User: The target is a (d)CMP kinase from Actinomycetes, with this sequence: MHVLGPTDPLPRRPVRRVAVAGPAGAGKSTLARTLCERLGVPYVEFESFYLGPGWTVRETWQDDVLQFLDGNVWAIEWQGEQIRERLTARLDVLVWLDHPRALHMTRVVMRTLRRRVGRGSKIAGGNVEGPLRTFFTDPEHIVRLAWRYHPMMRARVRKVIDENRHPDVVVVRLRGQRQVDQWLRGAFDQAAV

The starting design is a 63-residue minibinder: MSFKEELMAYLFLALIFRKMAKNSGDEDEDDYEEEKEYIKKFLEIMEQFFSPEEMAEVRKLVK

Folding the sequences together gives this model.
């Protein structure tokens, strides 16, 4: 796979099929929504294929994702262990949100604070963020998970790049929001037409 | 825990993770510039709830 930075021109035009990779809190859903707006297609949240009423897993979710991916133009989060290989095979571009670990943790801490005290920010399913004091006693606290999962996502993306099963798929590595914004108004904007 | 105490706790947590990331050696000094901008935004939020005297002490912690 060819790995590009934020200003490198995309080699193929038009770009039609895009996925966004990154750890939780990196801004995958926000960017995927923005990409759908730029491509002129409705945004479909990945979890909506997969979650049914009462937190049940929909039995058809894999087939529903694959049918969605048969479309000509889309943007989606890069997730779903069982379908990730087939998703990657269909891409023009994999956007990799690979924020520096310190920045990632600060973004997660800021989001956790906003959810703790802010209005209109909720975890999926209407859940409320737990109090910060449980950070020290709960190994599953979302902030502790974020520290552990950041290097795991980085390793997962690198493994896909190194295995090179899809040499025509381009990876765009973006490190921080400034590079995301730069890419959106530059290389992506030029290639989306 | 009071709201001001909770704000201080979140700031300390962010600064701890900054130090842990620096100690890992995986990131360059340039990688922290955007993180520092997020911390400045956090301090701007705190200014709405802390006195100028309190903020002077908080800013010493961030340096």
């Amino acid at each position: 796979m060819h790995v590009l930075g934020p200003t490198d021109p995309l080699p193929r035009r038009p770009v039609r099929r895009v996925a966004v990779a990154g750890p939780a809190g990196a801004g995958k859903s926000t960017l995927a929504r923005t990409l759908c707006e730029r491509l002129g297609v409705p945004y479909v949240e990945f979890e909506s294929f997969y979650l049914g009423p009462g937190w049940t897993v929909r039995e058809t979710w894999q087939d529903d994702v694959l049918q969605f991916l048969d479309g000509n133009v889309w943007a989606i989060e890069w997730q779903g262990e069982q379908i990730r290989e087939r998703l990657t095979a269909r891409l023009d571009v994999l956007v990799w949100l690979d924020h520096p670990r310190a920045l990632h943790m600060t973004r997660v801490v800021m989001r956790t604070l906003r959810r703790r005290v802010g209005r209109g920010s909720k975890i999926a399913g209407g859940n409320v963020e737990g109090p910060l004091r449980t950070f020290f006693t709960d190994p599953e606290h979302i902030v502790r998970l974020a520290w552990r999962y950041h290097p795991m996502m980085r390793a997962r993306v690198r493994k896909v790049i190194d295995e090179n099963r899809h040499p025509d798929v381009v990876v765009v590595r973006l490190r921080g929001q400034r590079q995301v914004d730069q890419w959106l108004r530059g290389a992506f904007d030029q290639a989306a037409v | 825990m009071s709201f001001k105490e909770e704000l201080m706790a979140y700031l300390f947590l962010a600064l701890i993770f900054r130090k842990m990331a620096k100690n890992s050696g995986d990131e360059d000094e340039d990688d922290y510039e955007e993180e520092k901008e997020y911390i400045k935004k956090f301090l701007e939020i705190m200014e709405q709830f802390f006195s100028p005297e309190e903020m002077a002490e908080v800013r010493k912690l961030v340096k």

Where does it sit?

Model: Its two helices lie against a mostly helical surface, where hydrophobic residues such as L103, L113 and W147 are bordered by arginines. Every target residue discussed here is numbered 100 or above, and lower numbers belong to the binder. All structures and outcomes are computed predictions, untested by experiment. Each step makes one mutation in the running best, and only an improvement is carried forward.

User: What does L13->R do in the first helix?

Model: It makes the design far less likely to bind, by the model. Binder L13 rests against target F135, and with arginine no reliable placement emerges. A charged side chain probably suits that aromatic neighbour poorly.

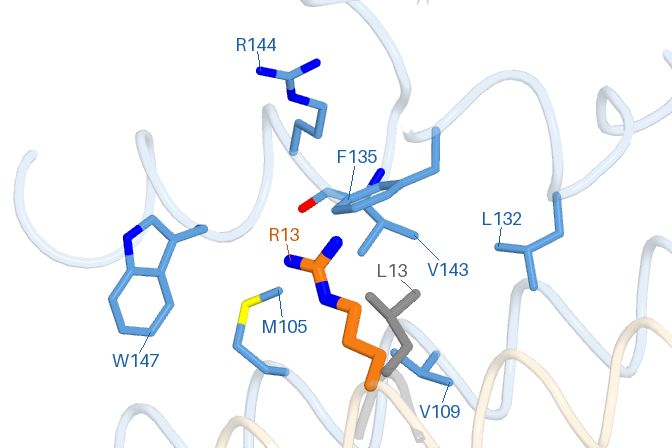
L13->R overlaid on the earlier pose near target F135, V143 and W147, with the old side chain gray, the new one orange and target residues blue. Dashes in these pictures mark polar contacts in a single prediction; the discussion ignores those that don't recur across predictions.

User: And E33->Q, in the second helix?

Model: This variant is expected to be a weaker binder. E33 only grazes target R178, yet glutamine leaves the pose uncertain. Losing a negative charge near an arginine may matter, but so slight a contact doesn't really explain the result.

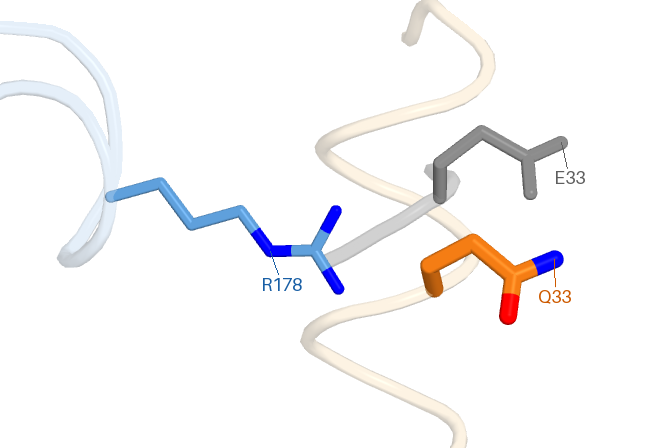
E33->Q beside target R178.

User: What about F17->Q?

Model: The modelled interface deteriorates sharply. From the first helix, F17 nestles among target M105, F135, V143 and W147, whereas the glutamine variant cannot be placed with confidence. A smaller, polar side chain presumably cannot fill this hydrophobic patch.

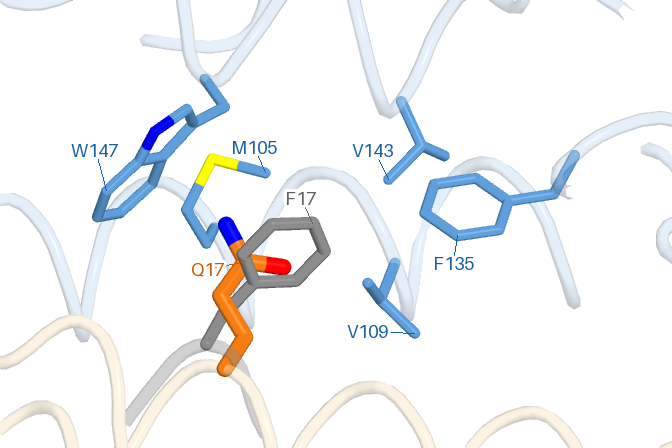
F17->Q overlaid on the earlier pose, among target M105, F135, V143 and W147.

User: How does Y10->I fare?

Model: It is predicted to destabilize the complex. Y10, also on the first helix, lies across target V109, T112, L113 and L132, and isoleucine yields no dependable pose. Its shorter side chain, branched next to the backbone, may fit this spot badly.

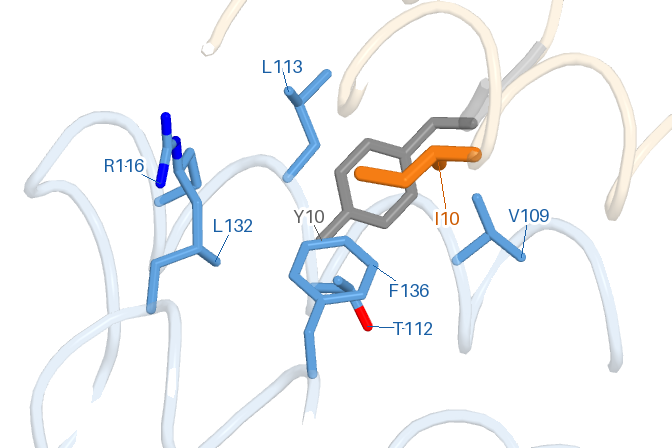
Y10->I with target V109, T112, L113 and L132.

User: What happens with E35->I?

Model: The modelled interface improves, and this becomes the running best. On the second helix, E35 touches target A102 and L103 and hydrogen-bonds to T106. Isoleucine gives up that bond but packs against all three, suggesting that this largely nonpolar spot prefers a hydrocarbon to a charge.

Elsewhere, binder Y38 gains contact with M110, and K41 comes close to the similarly charged R114. Binder L7 loses L113, while F17 loses F135 and V143.

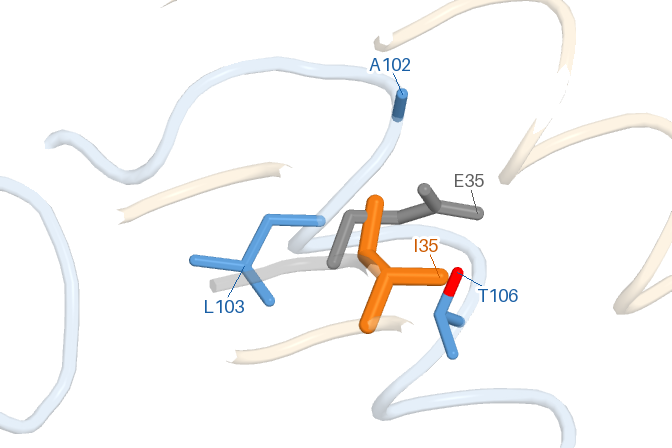
E35->I with target A102, L103 and T106.

User: With I35 in place, what does E6->L do?

Model: The result is expected to be a much weaker binder. E6, early in the first helix, forms a salt bridge with target R116 and touches L132. Leucine leaves no trustworthy pose, plausibly because it cannot pair with the arginine's charge.

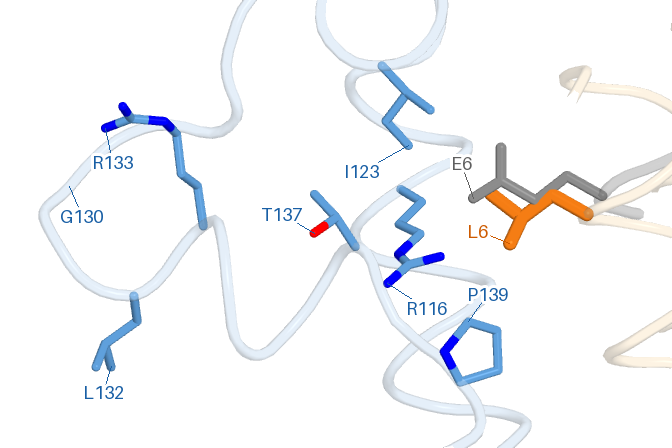
E6->L near target R116 and L132.

User: And nearby, F3->Y?

Model: Binding is less likely, by the model. F3 leans on target R116, while tyrosine merely brushes R116 and V117. The added hydroxyl may keep the ring from settling as closely.

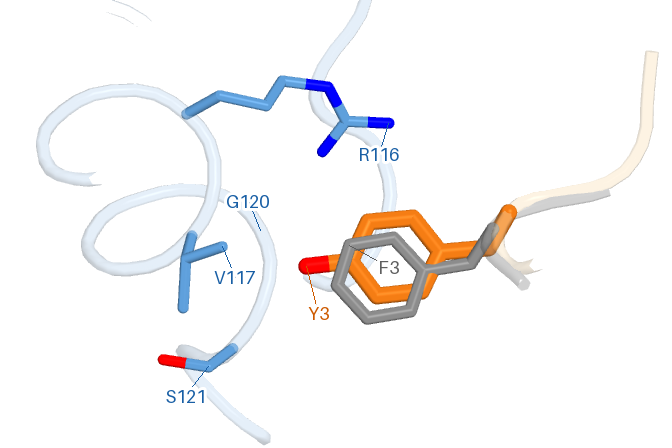
F3->Y beside target R116 and V117.

User: What about E6->D?

Model: The modelled interface deteriorates. Aspartate keeps the salt bridge and packs against target R116, and binder L7 regains L113, but the contact with L132 disappears. The penalty is milder than with leucine, which suggests that both charge and reach matter here.

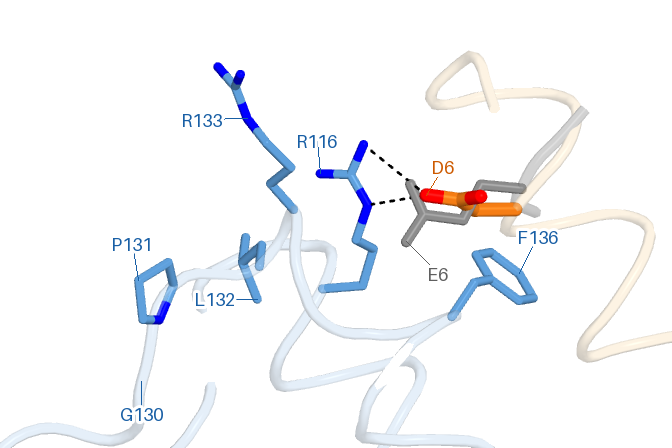
E6->D with target R116 and L132.

User: On the second helix, how does E34->V turn out?

Model: It is predicted to destabilize the complex severely. E34 lies against target L103, G176, Q177 and R178, hydrogen-bonding to the backbone of the last two. Valine's short, nonpolar side chain cannot make those bonds, which may be why no clear pose emerges.

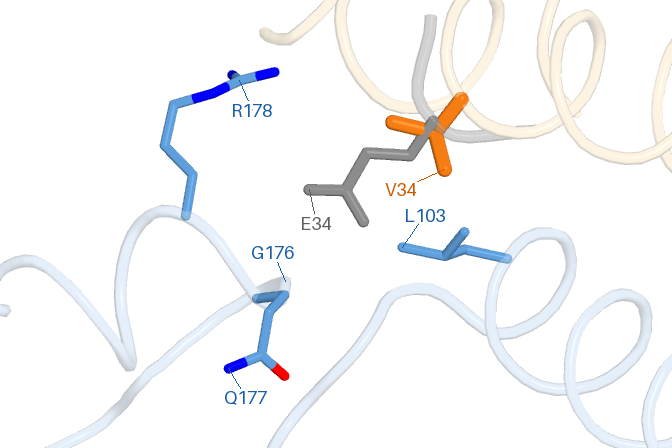
E34->V near target L103, G176, Q177 and R178.

User: What does Y38->V change?

Model: A weaker binder is expected. Y38, a turn further along, spans target L103, T106, R107 and M110 and hydrogen-bonds to R107. Valine reaches only T106 and M110. Binder E34 also loses its G176 contact and its bond to R178. New pairings of E27 with A102, E34 with R107 and I45 with M110 apparently cannot replace the ring's broad coverage.

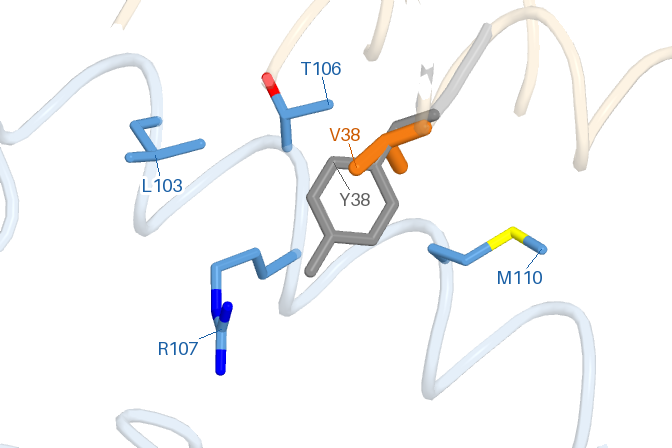
Y38->V against target L103, T106, R107 and M110.

User: And D26->P, in the loop between the helices?

Model: This design is less likely to bind, by the model. D26 has only a glancing contact with target R175, and proline makes no consistent contact at all. That explains little, though proline might restrict the loop's shape.

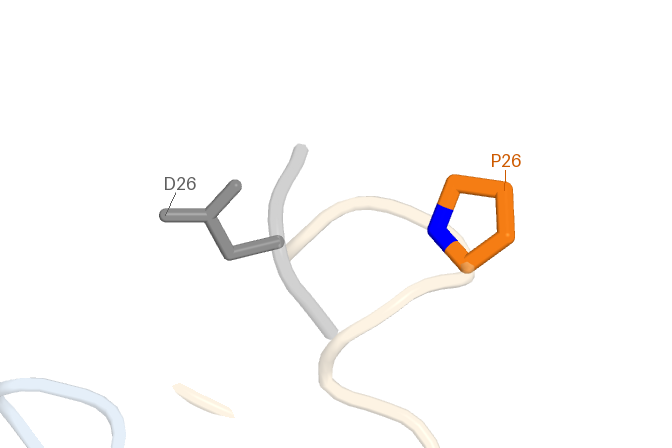
D26->P, with the old binder overlaid on the new pose.

User: What comes of K41->E?

Model: The modelled interface improves greatly, so E41 joins I35 in the running best. On the second helix, lysine holds a positive charge close to target R114. Glutamate instead forms a salt bridge with it and rests against M110, while binder M20 gains contact with A102. Turning repulsion into attraction is the likely reason for the gain.

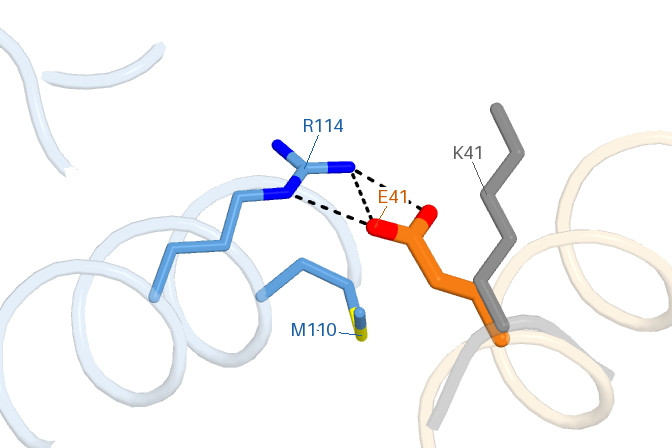
K41->E beside target M110 and R114.

User: How does Y10->L compare with that design?

Model: Predicted binding is essentially unchanged, and the running best keeps tyrosine. By this step Y10 packs only against target T112. Leucine reaches V109, T112 and L113, and binder L7 picks up L113, while M20 loses A102. A ring therefore seems dispensable. Leucine may suit the helix better than isoleucine, although the two are tried in different backgrounds.

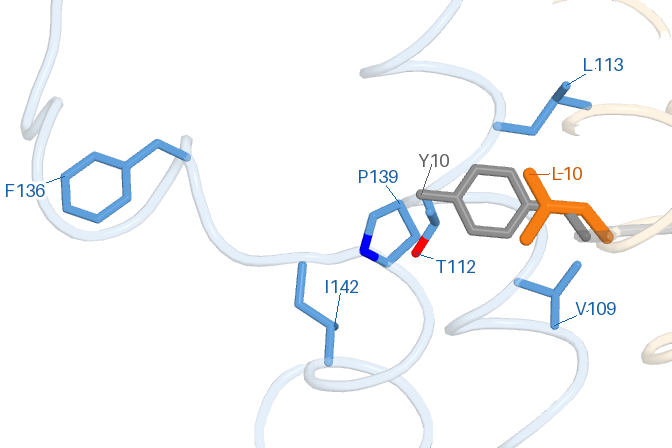
Y10->L with target V109, T112 and L113.

User: What about D31->S?

Model: It is expected to be a stronger binder and becomes the running best. Near the start of the second helix, D31 touches target P100 and L103, whereas serine keeps only L103. Binder E34 loses G176, but D26 now meets P100, hydrogen-bonds to the R101 backbone and forms a salt bridge with R154. A smaller, neutral residue may let the acidic loop settle against the target.

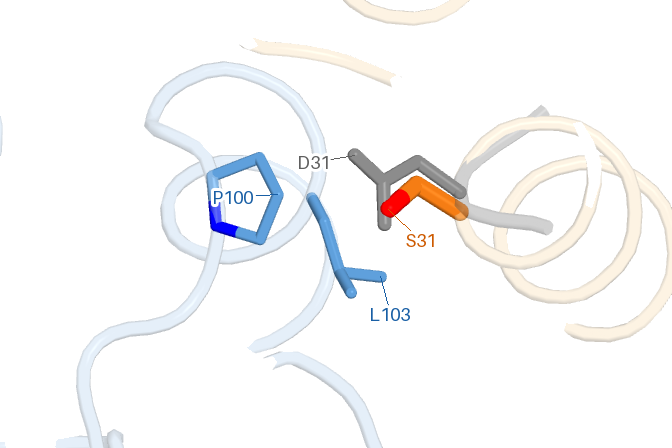
D31->S near target P100 and L103.

User: With S31 included, what does E34->Y do?

Model: The mutation is predicted to destabilize the complex. Here E34 has a salt bridge with target R107 and a hydrogen bond to the Q177 backbone. Tyrosine loses both, though it still touches L103 and Q177 and adds packing and a backbone bond at R178. Binder D26 also loses its hold on P100, R101 and R154. Taken with valine, this suggests that glutamate's polar interactions are hard to replace.

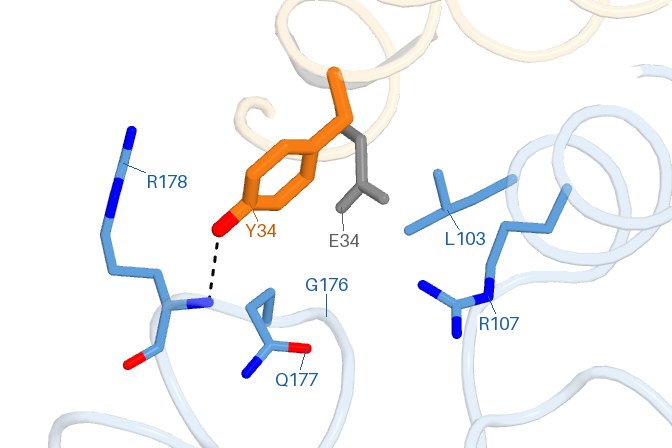
E34->Y with target L103, R107, Q177 and R178.

User: And F17->H?

Model: Binding becomes far less likely, by the model. F17 now sits against target M105, V109 and W147. Histidine keeps M105 and adds A102, but loses the other two. As with glutamine, a more polar replacement seems ill suited to this patch, even one with a ring.

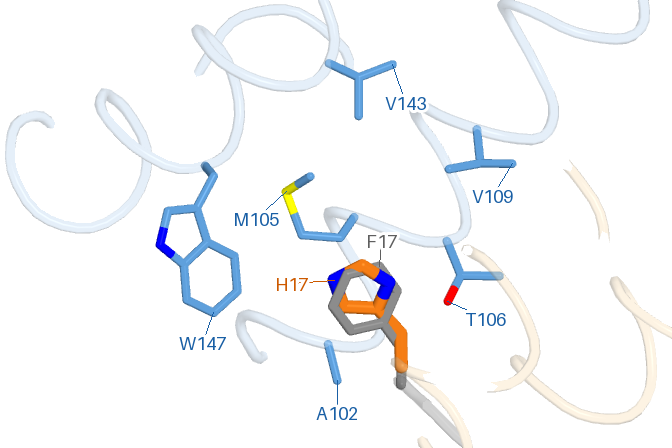
F17->H among target A102, M105, V109 and W147.

User: How does I35->S fare?

Model: The modelled interface deteriorates markedly. Isoleucine fits against target A102, L103 and T106, while serine scarcely reaches the last two. Binder D26 also loses its bonds to R101, R154 and R175. Being uncharged is apparently not enough at position 35, which seems to need nonpolar bulk.

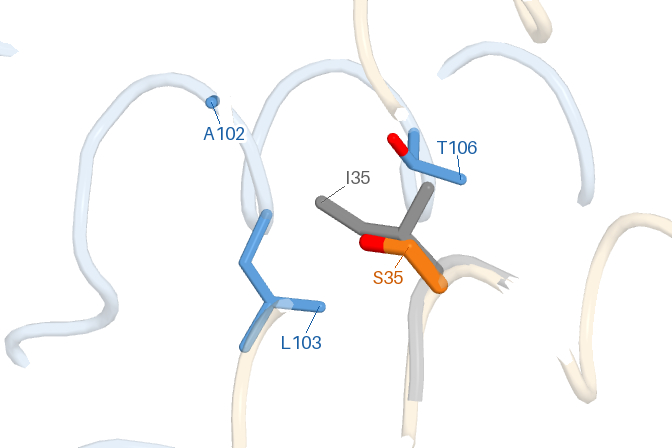
I35->S with target A102, L103 and T106.

User: Which design is best overall?

Model: The one carrying E35->I, K41->E and D31->S. Its interface is confidently predicted, and it is expected to be a far stronger binder than the start. Its sequence is: MSFKEELMAYLFLALIFRKMAKNSGDEDEDSYEEIKEYIKEFLEIMEQFFSPEEMAEVRKLVK

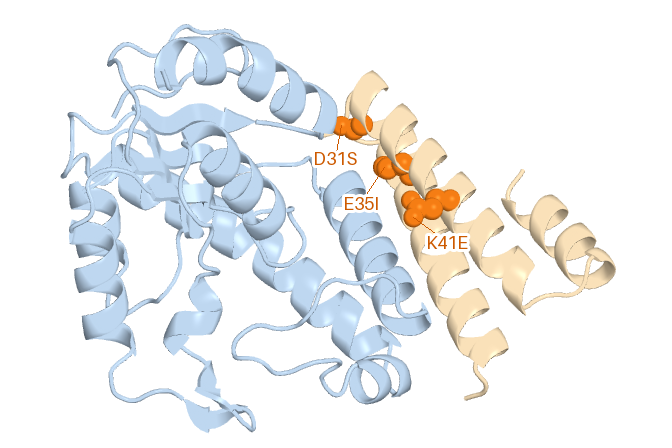
The whole final complex, with the target pale blue, the binder pale orange and the side chains that differ from the start as orange spheres.

User: So what does this target want from a binder?

Model: The predictions favor a hydrophobic centre with acidic residues around it. In the centre, they favor phenylalanine at binder position 17 against target M105, V109 and W147, isoleucine at 35 against A102, L103 and T106, and tyrosine at 38 reaching from L103 to M110. Binder L13 and F3 are also preferred to the replacements tried, while position 10 accepts tyrosine or leucine.

Around that centre, they favor glutamates at 6, 34 and 41, facing target R116, R107 and R114 respectively. A small, neutral serine at 31 appears to help binder D26 reach R101 and R154.

The predictions argue against polar or undersized side chains in the centre, a positive charge facing R114, and shortening or removing the acid facing R116. They also disfavor isoleucine at 10, proline at 26 and giving up the glutamates at 33 and 34.